XerC is a tyrosine recombinase that helps bacteria separate their chromosomes after replication. The target here comes from Mycobacteriales and may represent only one domain of the protein.

Target sequence: MTGDRYPDQQMPFAEPLPPQWQRFADLREDLLLNYSYNTARAYWNDLDEWFRWAVERDKDVLRLTEKDKKQYVALLRRRKYSESTIRRRTVTLRLLYRIKKNGRKNG

Starting binder, a three-helix minibinder of 69 residues: MREREERRRELSGLIYDSLYEFLRRHLSGEEAEEIFERFRSRTANLPFPEALRRFLQVVAAIIRRRRRR

Backbone model:
Amino acid sequence: MTGDRYPDQQMPFAEPLPPQWQRFADLREDLLLNYSYNTARAYWNDLDEWFRWAVERDKDVLRLTEKDKKQYVALLRRRKYSESTIRRRTVTLRLLYRIKKNGRKNG
Amino acid sequence: MREREERRRELSGLIYDSLYEFLRRHLSGEEAEEIFERFRSRTANLPFPEALRRFLQVVAAIIRRRRRR
């Protein structure tokens, strides 16, 4: 116990997790367990970037509209990401949403 | 069932690697190490989904802090 905690983040583990983040974590696991490690690692990174962007914009990563997705893609293009990277990130989110649609049946 | 458990163990490394990289990008080295070690300590015995939930909480909290300040 020291006094060197962050003032704004003094107990990041103390609050209950929002239900949508619980669901995102479960869906992310369900998706990634279907792939080899190298593929799962790439999809993990894609989903992590979508989550960070969504949180930054006060959006729920599980409820992004088509307009939201176009905004993220436009950002990636401005930052000079390759089209293949942009395509893979978009595919990864689509795969997650497909599992979300069927999530109760898978688990 | 054994296949899924082994893959969960492999994926657990991604949680810690991703968090450490994120913390180092957004915080001083001392702050990043402190939060990372606290995270590791508190998640060491948790199932993968619970550790992932905590990872998301830490990431989101830091993003929201930096946005507001």
């Amino acid at each position: 116990m020291t006094g060197d905690r962050y003032p704004d983040q003094q107990m990041p583990f103390a609050e209950p997790l929002p239900p949508q983040w619980q669901r995102f974590a479960d869906l992310r696991e369900d998706l990634l367990l279907n792939y080899s490690y190298n593929t799962a690692r790439a999809y993990w990174n894609d989903l992590d970037e979508w989550f960070r962007w969504a949180v930054e914009r006060d959006k729920d990563v599980l409820r992004l509209t088509e307009k939201d997705k176009k905004q993220y893609v436009a950002l990636l293009r401005r930052r000079k990401y390759s089209e293949s990277t942009i395509r893979r990130r978009t595919v990864t989110l689509r795969l997650l949403y497909r599992i979300k649609k069927n999530g109760r049946k898978n688990g | 069932m054994r296949e899924r458990e082994e893959r969960r163990r492999e994926l657990s490394g991604l949680i810690y690697d991703s968090l450490y990289e994120f913390l180092r990008r957004h915080l001083s080295g001392e702050e990043a190490e402190e939060i990372f070690e606290r995270f590791r300590s508190r998640t060491a015995n948790l199932p993968f989904p619970e550790a992932l939930r905590r990872f998301l909480q830490v990431v989101a909290a830091i993003i929201r802090r930096r946005r507001r300040r």

The site spans a helical surface and an extended stretch near the target's N-terminus. Binder helix 1 lies along target L33, Y37 and W44, helix 2 meets Y6 and F13, and helix 3 crosses a largely nonpolar patch that includes W21, F24, A25 and F51. All structures and binding effects described here are computed, not measured.

Each mutant carries substitutions in the binder and is compared with the current lead, initially the starting design.

## Mutant 1: L52→Y, A60→M

Combining L52→Y with A60→M is predicted to be harmful, and the lead stays unchanged. In helix 3, L52 packs against target A25, R28 and W44, while A60 sits against W21, F51 and V55. Both replacements are larger and may crowd these surfaces, but the mutant has no reliable pose in which to check.

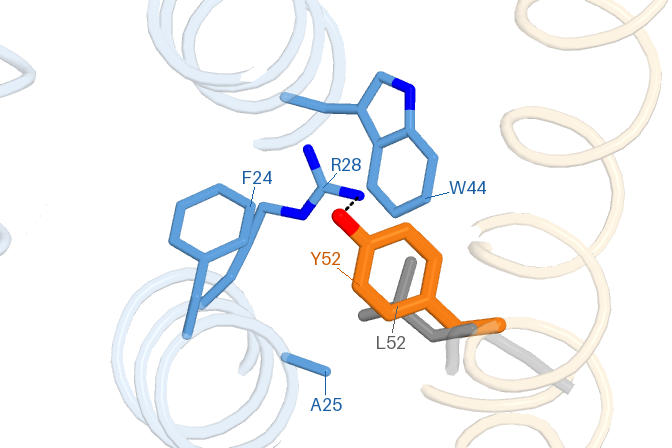
L52→Y near target F24, A25, R28 and W44, with the old side chain gray, the new one orange and target residues blue. Throughout, dashed lines are the polar contacts of just the one model drawn; the text goes by what most predictions agree on, which may be fewer bonds.

## Mutant 2: E10→D, E34→M

E10→D with E34→M is expected to hurt badly and is dropped. E10 in helix 1 rests on target Y37, and E34 in helix 2 grazes D4 and R5. One substitution shortens an acid and the other removes a charge. The mutant's placement is uncertain, and such modest original contacts do not explain so large a loss.

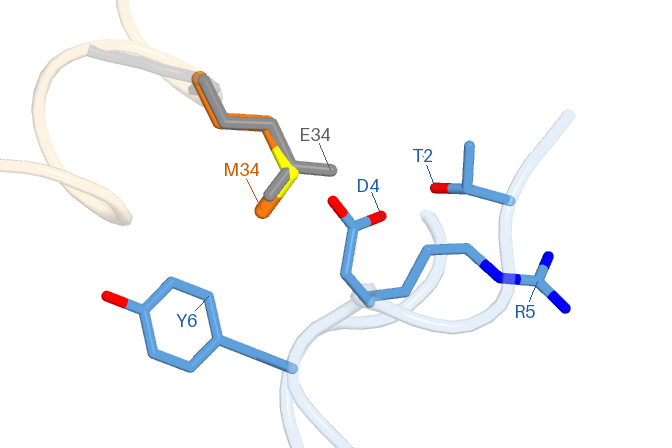
E34→M, laid onto the lead's pose, near target D4, R5 and Y6.

## Mutant 3: R7→F, I35→M

The pair R7→F and I35→M is predicted to be very harmful, so neither is kept. R7 in helix 1 packs on target L33 and hydrogen-bonds to its backbone, while I35 in helix 2 touches Y6. Phenylalanine cannot make that bond, and methionine is more flexible than isoleucine. No dependable pose emerges, and either could be responsible.

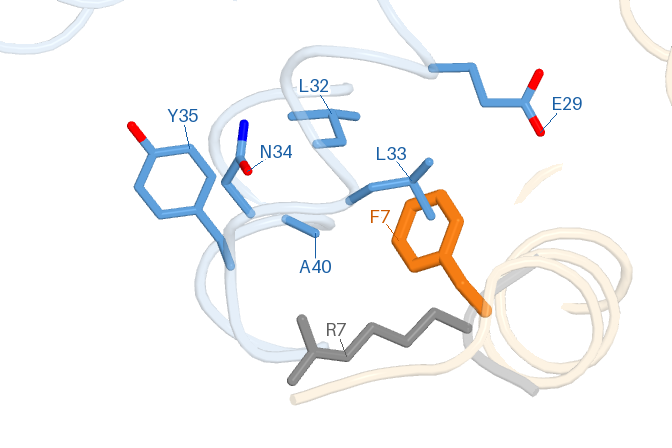
R7→F near target L32, L33, N34 and Y35.

## Mutant 4: E34→D, R53→N, V58→W

Together, E34→D, R53→N and V58→W are expected to hurt severely and are discarded. E34 only brushes the target, but in helix 3, R53 lies against target L17 and Q22, and V58 against P12 and F13. Asparagine may be too short or tryptophan too bulky, though no trustworthy pose is available to tell.

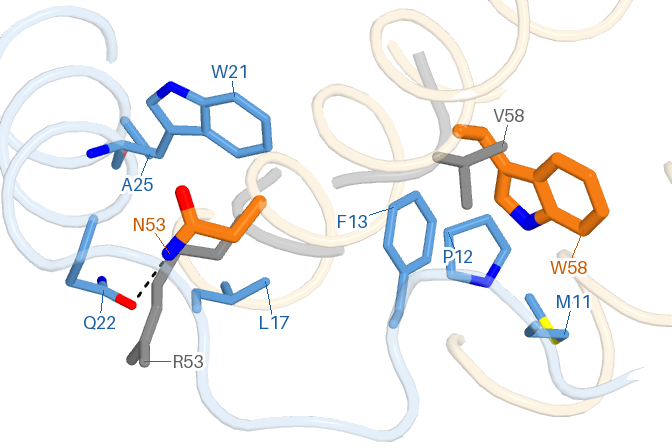
R53→N and V58→W near target P12, F13, L17 and Q22.

## Mutant 5: L56→Y, R67→H

L56→Y plus R67→H is predicted to be strongly harmful, and the lead stands. L56 fits against target F24, A25 and F51. Farther along helix 3, R67 forms a salt bridge with target D58 and a hydrogen bond to the E56 backbone. Tyrosine might overfill its space, and histidine lacks arginine's reach and dependable charge, but the binding arrangement is unresolved.

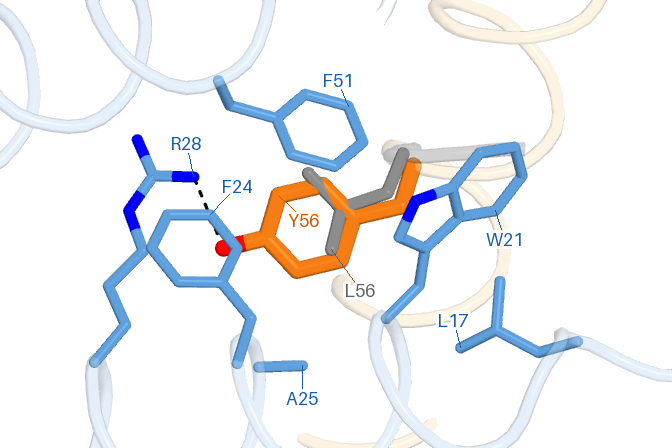
L56→Y near target W21, F24, A25 and F51.

## Mutant 6: Q57→L

On its own, Q57→L is expected to hurt greatly and is not kept. This helix 3 glutamine packs on target L17 and hydrogen-bonds to the backbone of E15. Leucine is similar in size but has no polar group. Although the mutant cannot be placed reliably, the result suggests that this exposed loop backbone needs a polar partner.

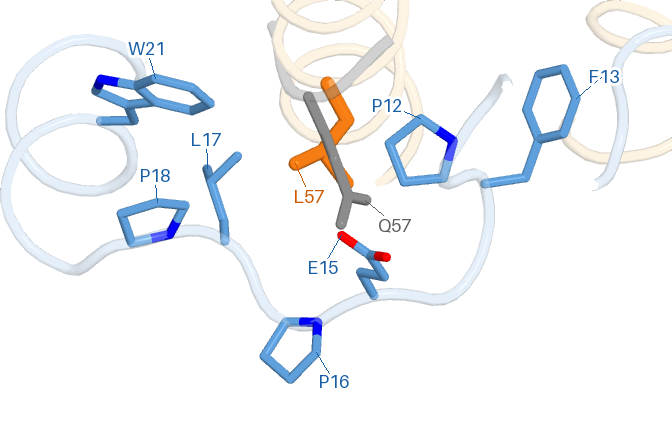
Q57→L near target E15, P16 and L17.

## Mutant 7: F22→L, A32→I, A60→P

The combination of F22→L, A32→I and A60→P is predicted to be highly harmful and is set aside. F22 in helix 1 lies against target R52, A32 in helix 2 has no stable contact, and A60 faces W21, F51 and V55. Proline disrupts helical hydrogen bonding, making it a plausible but unproven cause. No convincing pose is found.

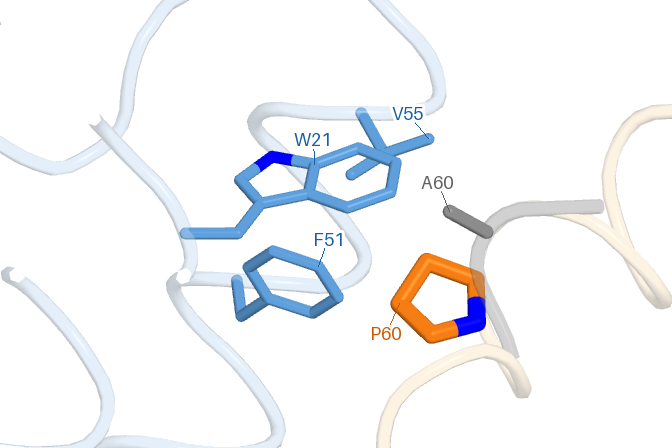
A60→P, laid onto the lead's pose, near target W21, F51 and V55.

## Mutant 8: P49→S, I62→V

P49→S with I62→V is expected to help, and this mutant becomes the current lead. In helix 3, P49 packs on target E29, which serine only grazes, and position 62 has no stable contact before or after. Elsewhere, binder R7 gains a hydrogen bond to the target Y35 backbone and binder L11 reaches Y37, while binder R53 leaves Q22. The benefit may come from a subtle repositioning.

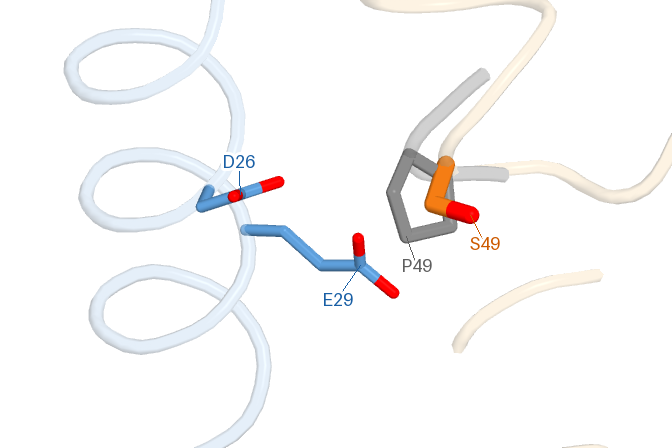
P49→S near target D26 and E29.

## Mutant 9: R42→K

R42→K is predicted to be harmless but brings no gain, so the lead keeps arginine. R42 in helix 2 skims target M11 and F13, whereas lysine packs on F13. Both side chains are long and positive, which probably makes them interchangeable here.

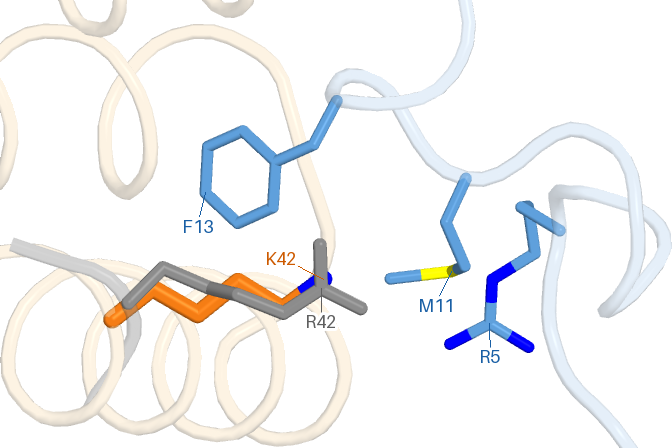
R42→K near target M11 and F13.

## Mutant 10: R38→A

R38→A is expected neither to help nor to hurt, and is not adopted. In helix 2, arginine rests on target Y6 and M11, while alanine touches F13 instead. Binder L11 also loses contact with Y37. The long side chain appears dispensable in this lead.

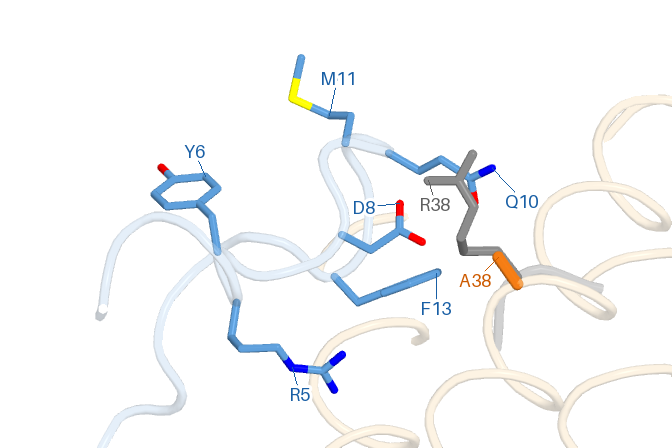
R38→A near target Y6, M11 and F13.

## Mutant 11: R4→F, L56→V

Pairing R4→F with L56→V is predicted to be very harmful, leaving the lead as it is. R4 in helix 1 packs on target L33, and L56 on F24, A25 and F51. The mutant has no reliable pose. Both larger and smaller residues at 56 have now accompanied large losses, hinting that leucine's fit matters, though neither is tested alone.

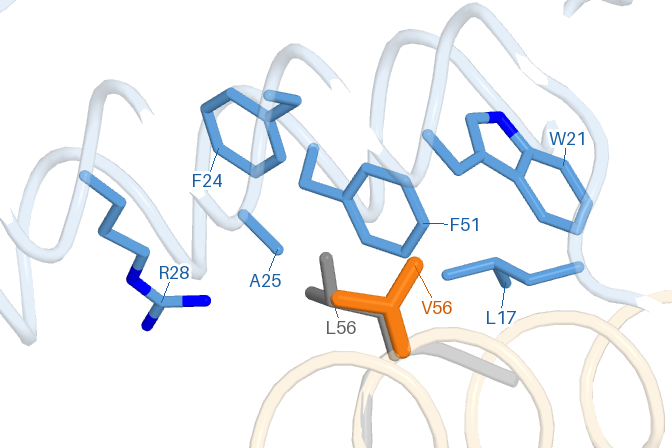
L56→V, laid onto the lead's pose, near target F24, A25 and F51.

## Mutant 12: R38→A, F48→K

R38→A together with F48→K is expected to hurt substantially and is dropped. A38 loses arginine's contacts with target Y6 and M11. In helix 3, F48 packs on target E29, but lysine hardly reaches it despite their opposite charges. Binder L52 loses A25 and R28, and binder L11 trades Y37 for L33. Since R38→A alone is tolerated, F48→K is the likely cause, perhaps because the ring supports neighboring packing.

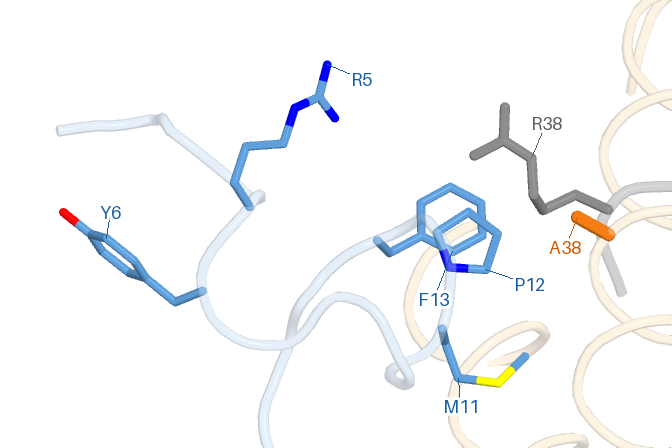
R38→A near target Y6, M11 and F13.

## Mutant 13: F55→Y

F55→Y is predicted to be helpful and enters the current lead. This helix 3 ring packs on target W44 and D48. Tyrosine preserves that packing and adds a hydrogen bond to D48, although binder L11 loses Y37. A hydroxyl beside a carboxylate plausibly explains the gain, adding a polar interaction with little change in shape.

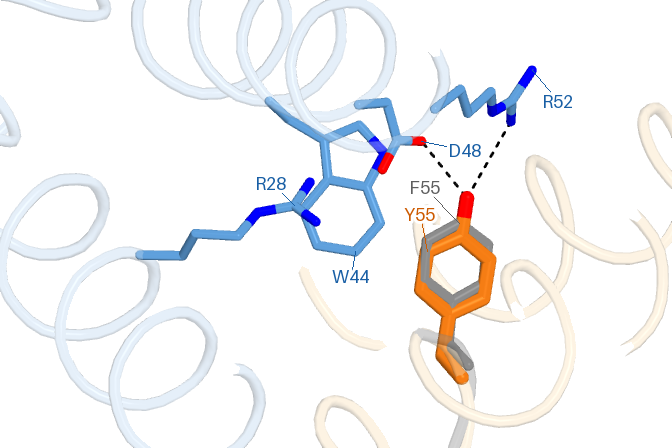
F55→Y near target W44, D48 and R52.

## Mutant 14: R7→K

R7→K is predicted to be harmless, with no advantage, and is not carried forward. Arginine packs on target L33 and hydrogen-bonds to the Y35 backbone. Lysine does both and also bonds to the L33 backbone. Elsewhere, binder E21 pairs with target R52, and binder R67 bonds to the E56 backbone. Extra contacts evidently need not improve a design.

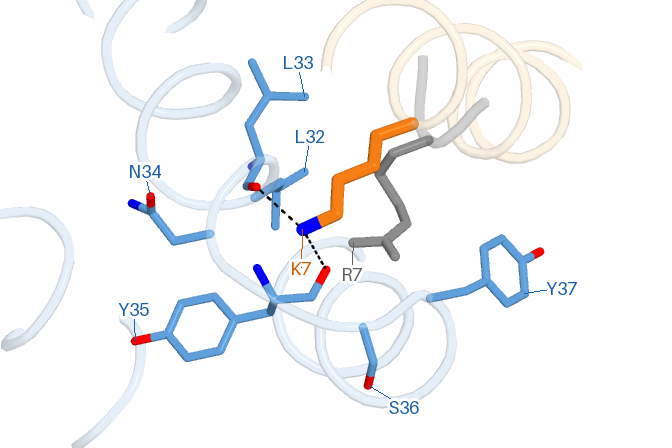
R7→K near target L33 and Y35.

## Mutant 15: R7→F

By itself, R7→F is expected to make little difference, so arginine stays. Phenylalanine gives up the bond to target Y35 but packs across L33, S36 and Y37, while binder R67 bonds to the E56 backbone. Broader packing may offset the lost bond. This casts suspicion on I35→M in mutant 3, although the lead has changed since.

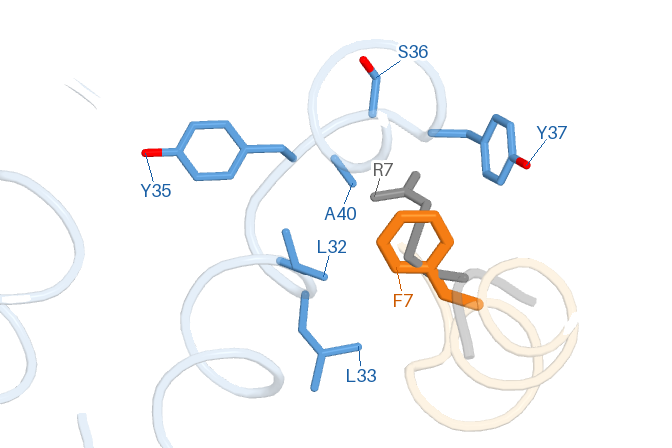
R7→F near target L33, S36 and Y37.

## Mutant 16: E10→D, E31→Q

E10→D and E31→Q are jointly predicted to be harmless, and the lead remains the same. The shorter D10 only brushes target Y37. In helix 2, position 31 swaps a glancing contact with target Y6 for one with Q10. Tolerance of D10 suggests that E34→M drove the loss in mutant 2, though the backgrounds differ.

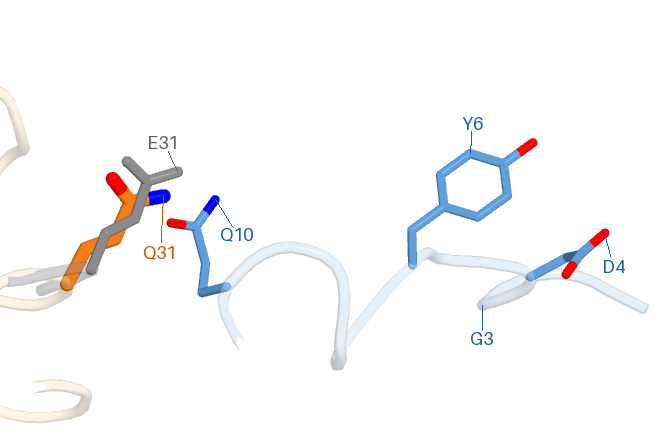
E31→Q near target Y6 and Q10.

## Mutant 17: R7→Y, R69→Q

R7→Y with R69→Q is expected to help, and both join the lead. Tyrosine keeps arginine's contacts, adds packing on target Y37, and now hydrogen-bonds to the backbone of Y35, S36 and Y37. It seems to unite phenylalanine's packing with lysine's bonding ability. The terminal residue 69 has no lasting contact in either form, but its contribution is not isolated. Binder L56 also gains target W21, while A60 loses F51.

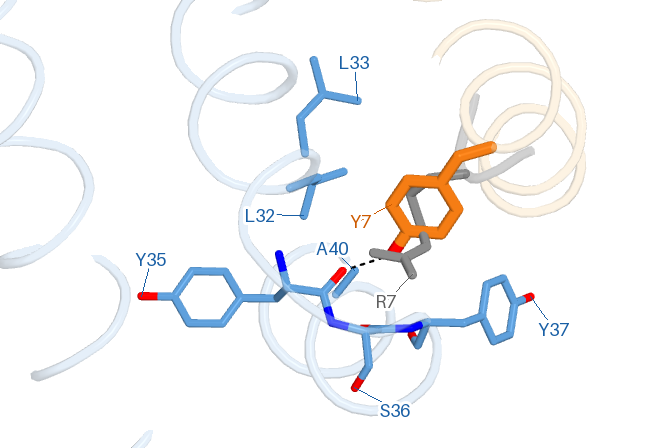
R7→Y near target L33, Y35, S36 and Y37.

## Mutant 18: I15→A, R42→K

I15→A alongside R42→K is predicted to be harmful and is not retained. In helix 1, alanine still touches target W44, but offers less surface than isoleucine. K42 gains F13, while binder L52 loses A25 and R28. Because R42→K is neutral in an earlier lead, thinner packing at position 15 is the likelier explanation.

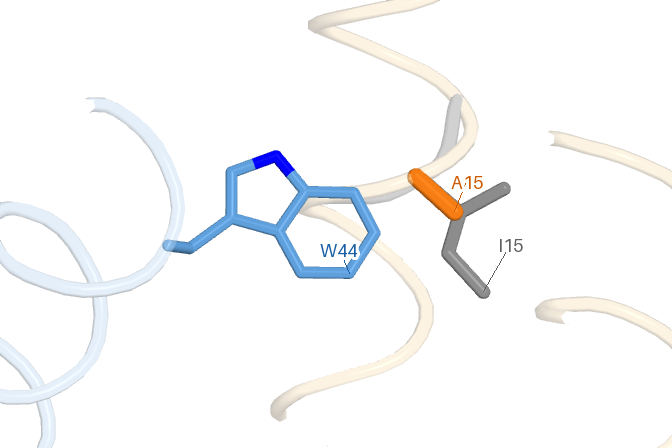
I15→A beside target W44.

## Mutant 19: R54→T, V58→A, A61→T

R54→T, V58→A and A61→T are together expected to help, giving a new lead. All lie in helix 3. T54 packs on target F13, where arginine had no stable contact, and A58 adds P12 to valine's contact with F13. Whereas A61 grazes target M11, T61 packs on P12 and hydrogen-bonds to its backbone.

Binder I35 also reaches P12, and R38 bonds to the Y6 backbone and forms a salt bridge with D8. Binder L52 loses R28 and L56 loses W21. Smaller residues at 54 and 58 may let the target loop settle closer, but no single substitution can be credited.

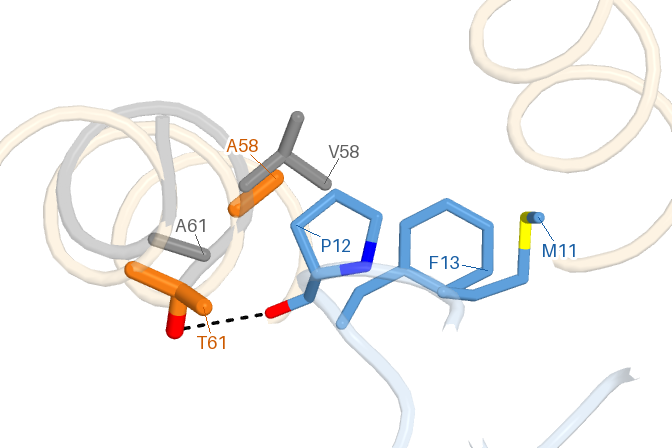
V58→A and A61→T near target M11, P12 and F13.

## What the predictions favor

Mutant 19 is the best design overall. It has a confidently modelled interface and is predicted to bind far better than the start, carrying R7→Y, P49→S, R54→T, F55→Y, V58→A, A61→T, I62→V and R69→Q.

Final binder: MREREEYRRELSGLIYDSLYEFLRRHLSGEEAEEIFERFRSRTANLPFSEALRTYLQAVATVIRRRRRQ

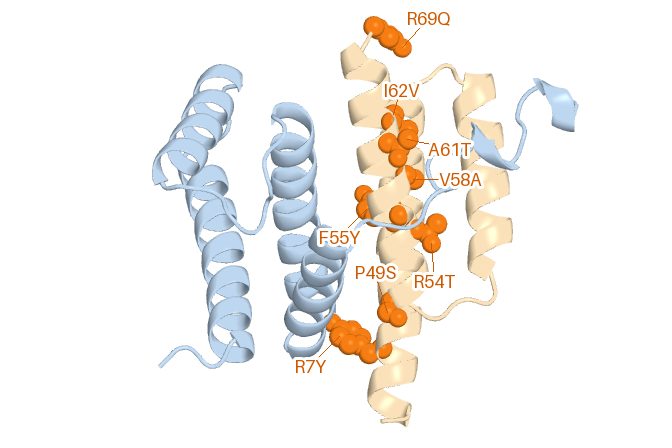
The final complex, with the target pale blue, the binder pale orange and side chains that differ from the start as orange spheres.

The predictions favor nonpolar packing on the target's helices: binder L14, I15 and L52 against W44, and L56, V59 and A60 against F51. Tyrosine suits positions where a ring can pack while its hydroxyl finds a partner, as at 55 beside target D48 and probably at 7 beside the Y35–Y37 backbone. Along target P12 and F13, they favor the compact set of T54, A58 and T61, with a polar glutamine nearby at 57. Charged partners border the interface, including binder R8 with target E29 and binder R67 with target D58, while position 42 accepts either arginine or lysine.

The clearest substitutions to avoid are leucine at 57 and lysine at 48, followed by alanine at 15. With less certainty, because they appear only in combinations, the predictions also discourage resizing L56, adding bulk at 52, 58 or 60, and placing proline in the middle of helix 3.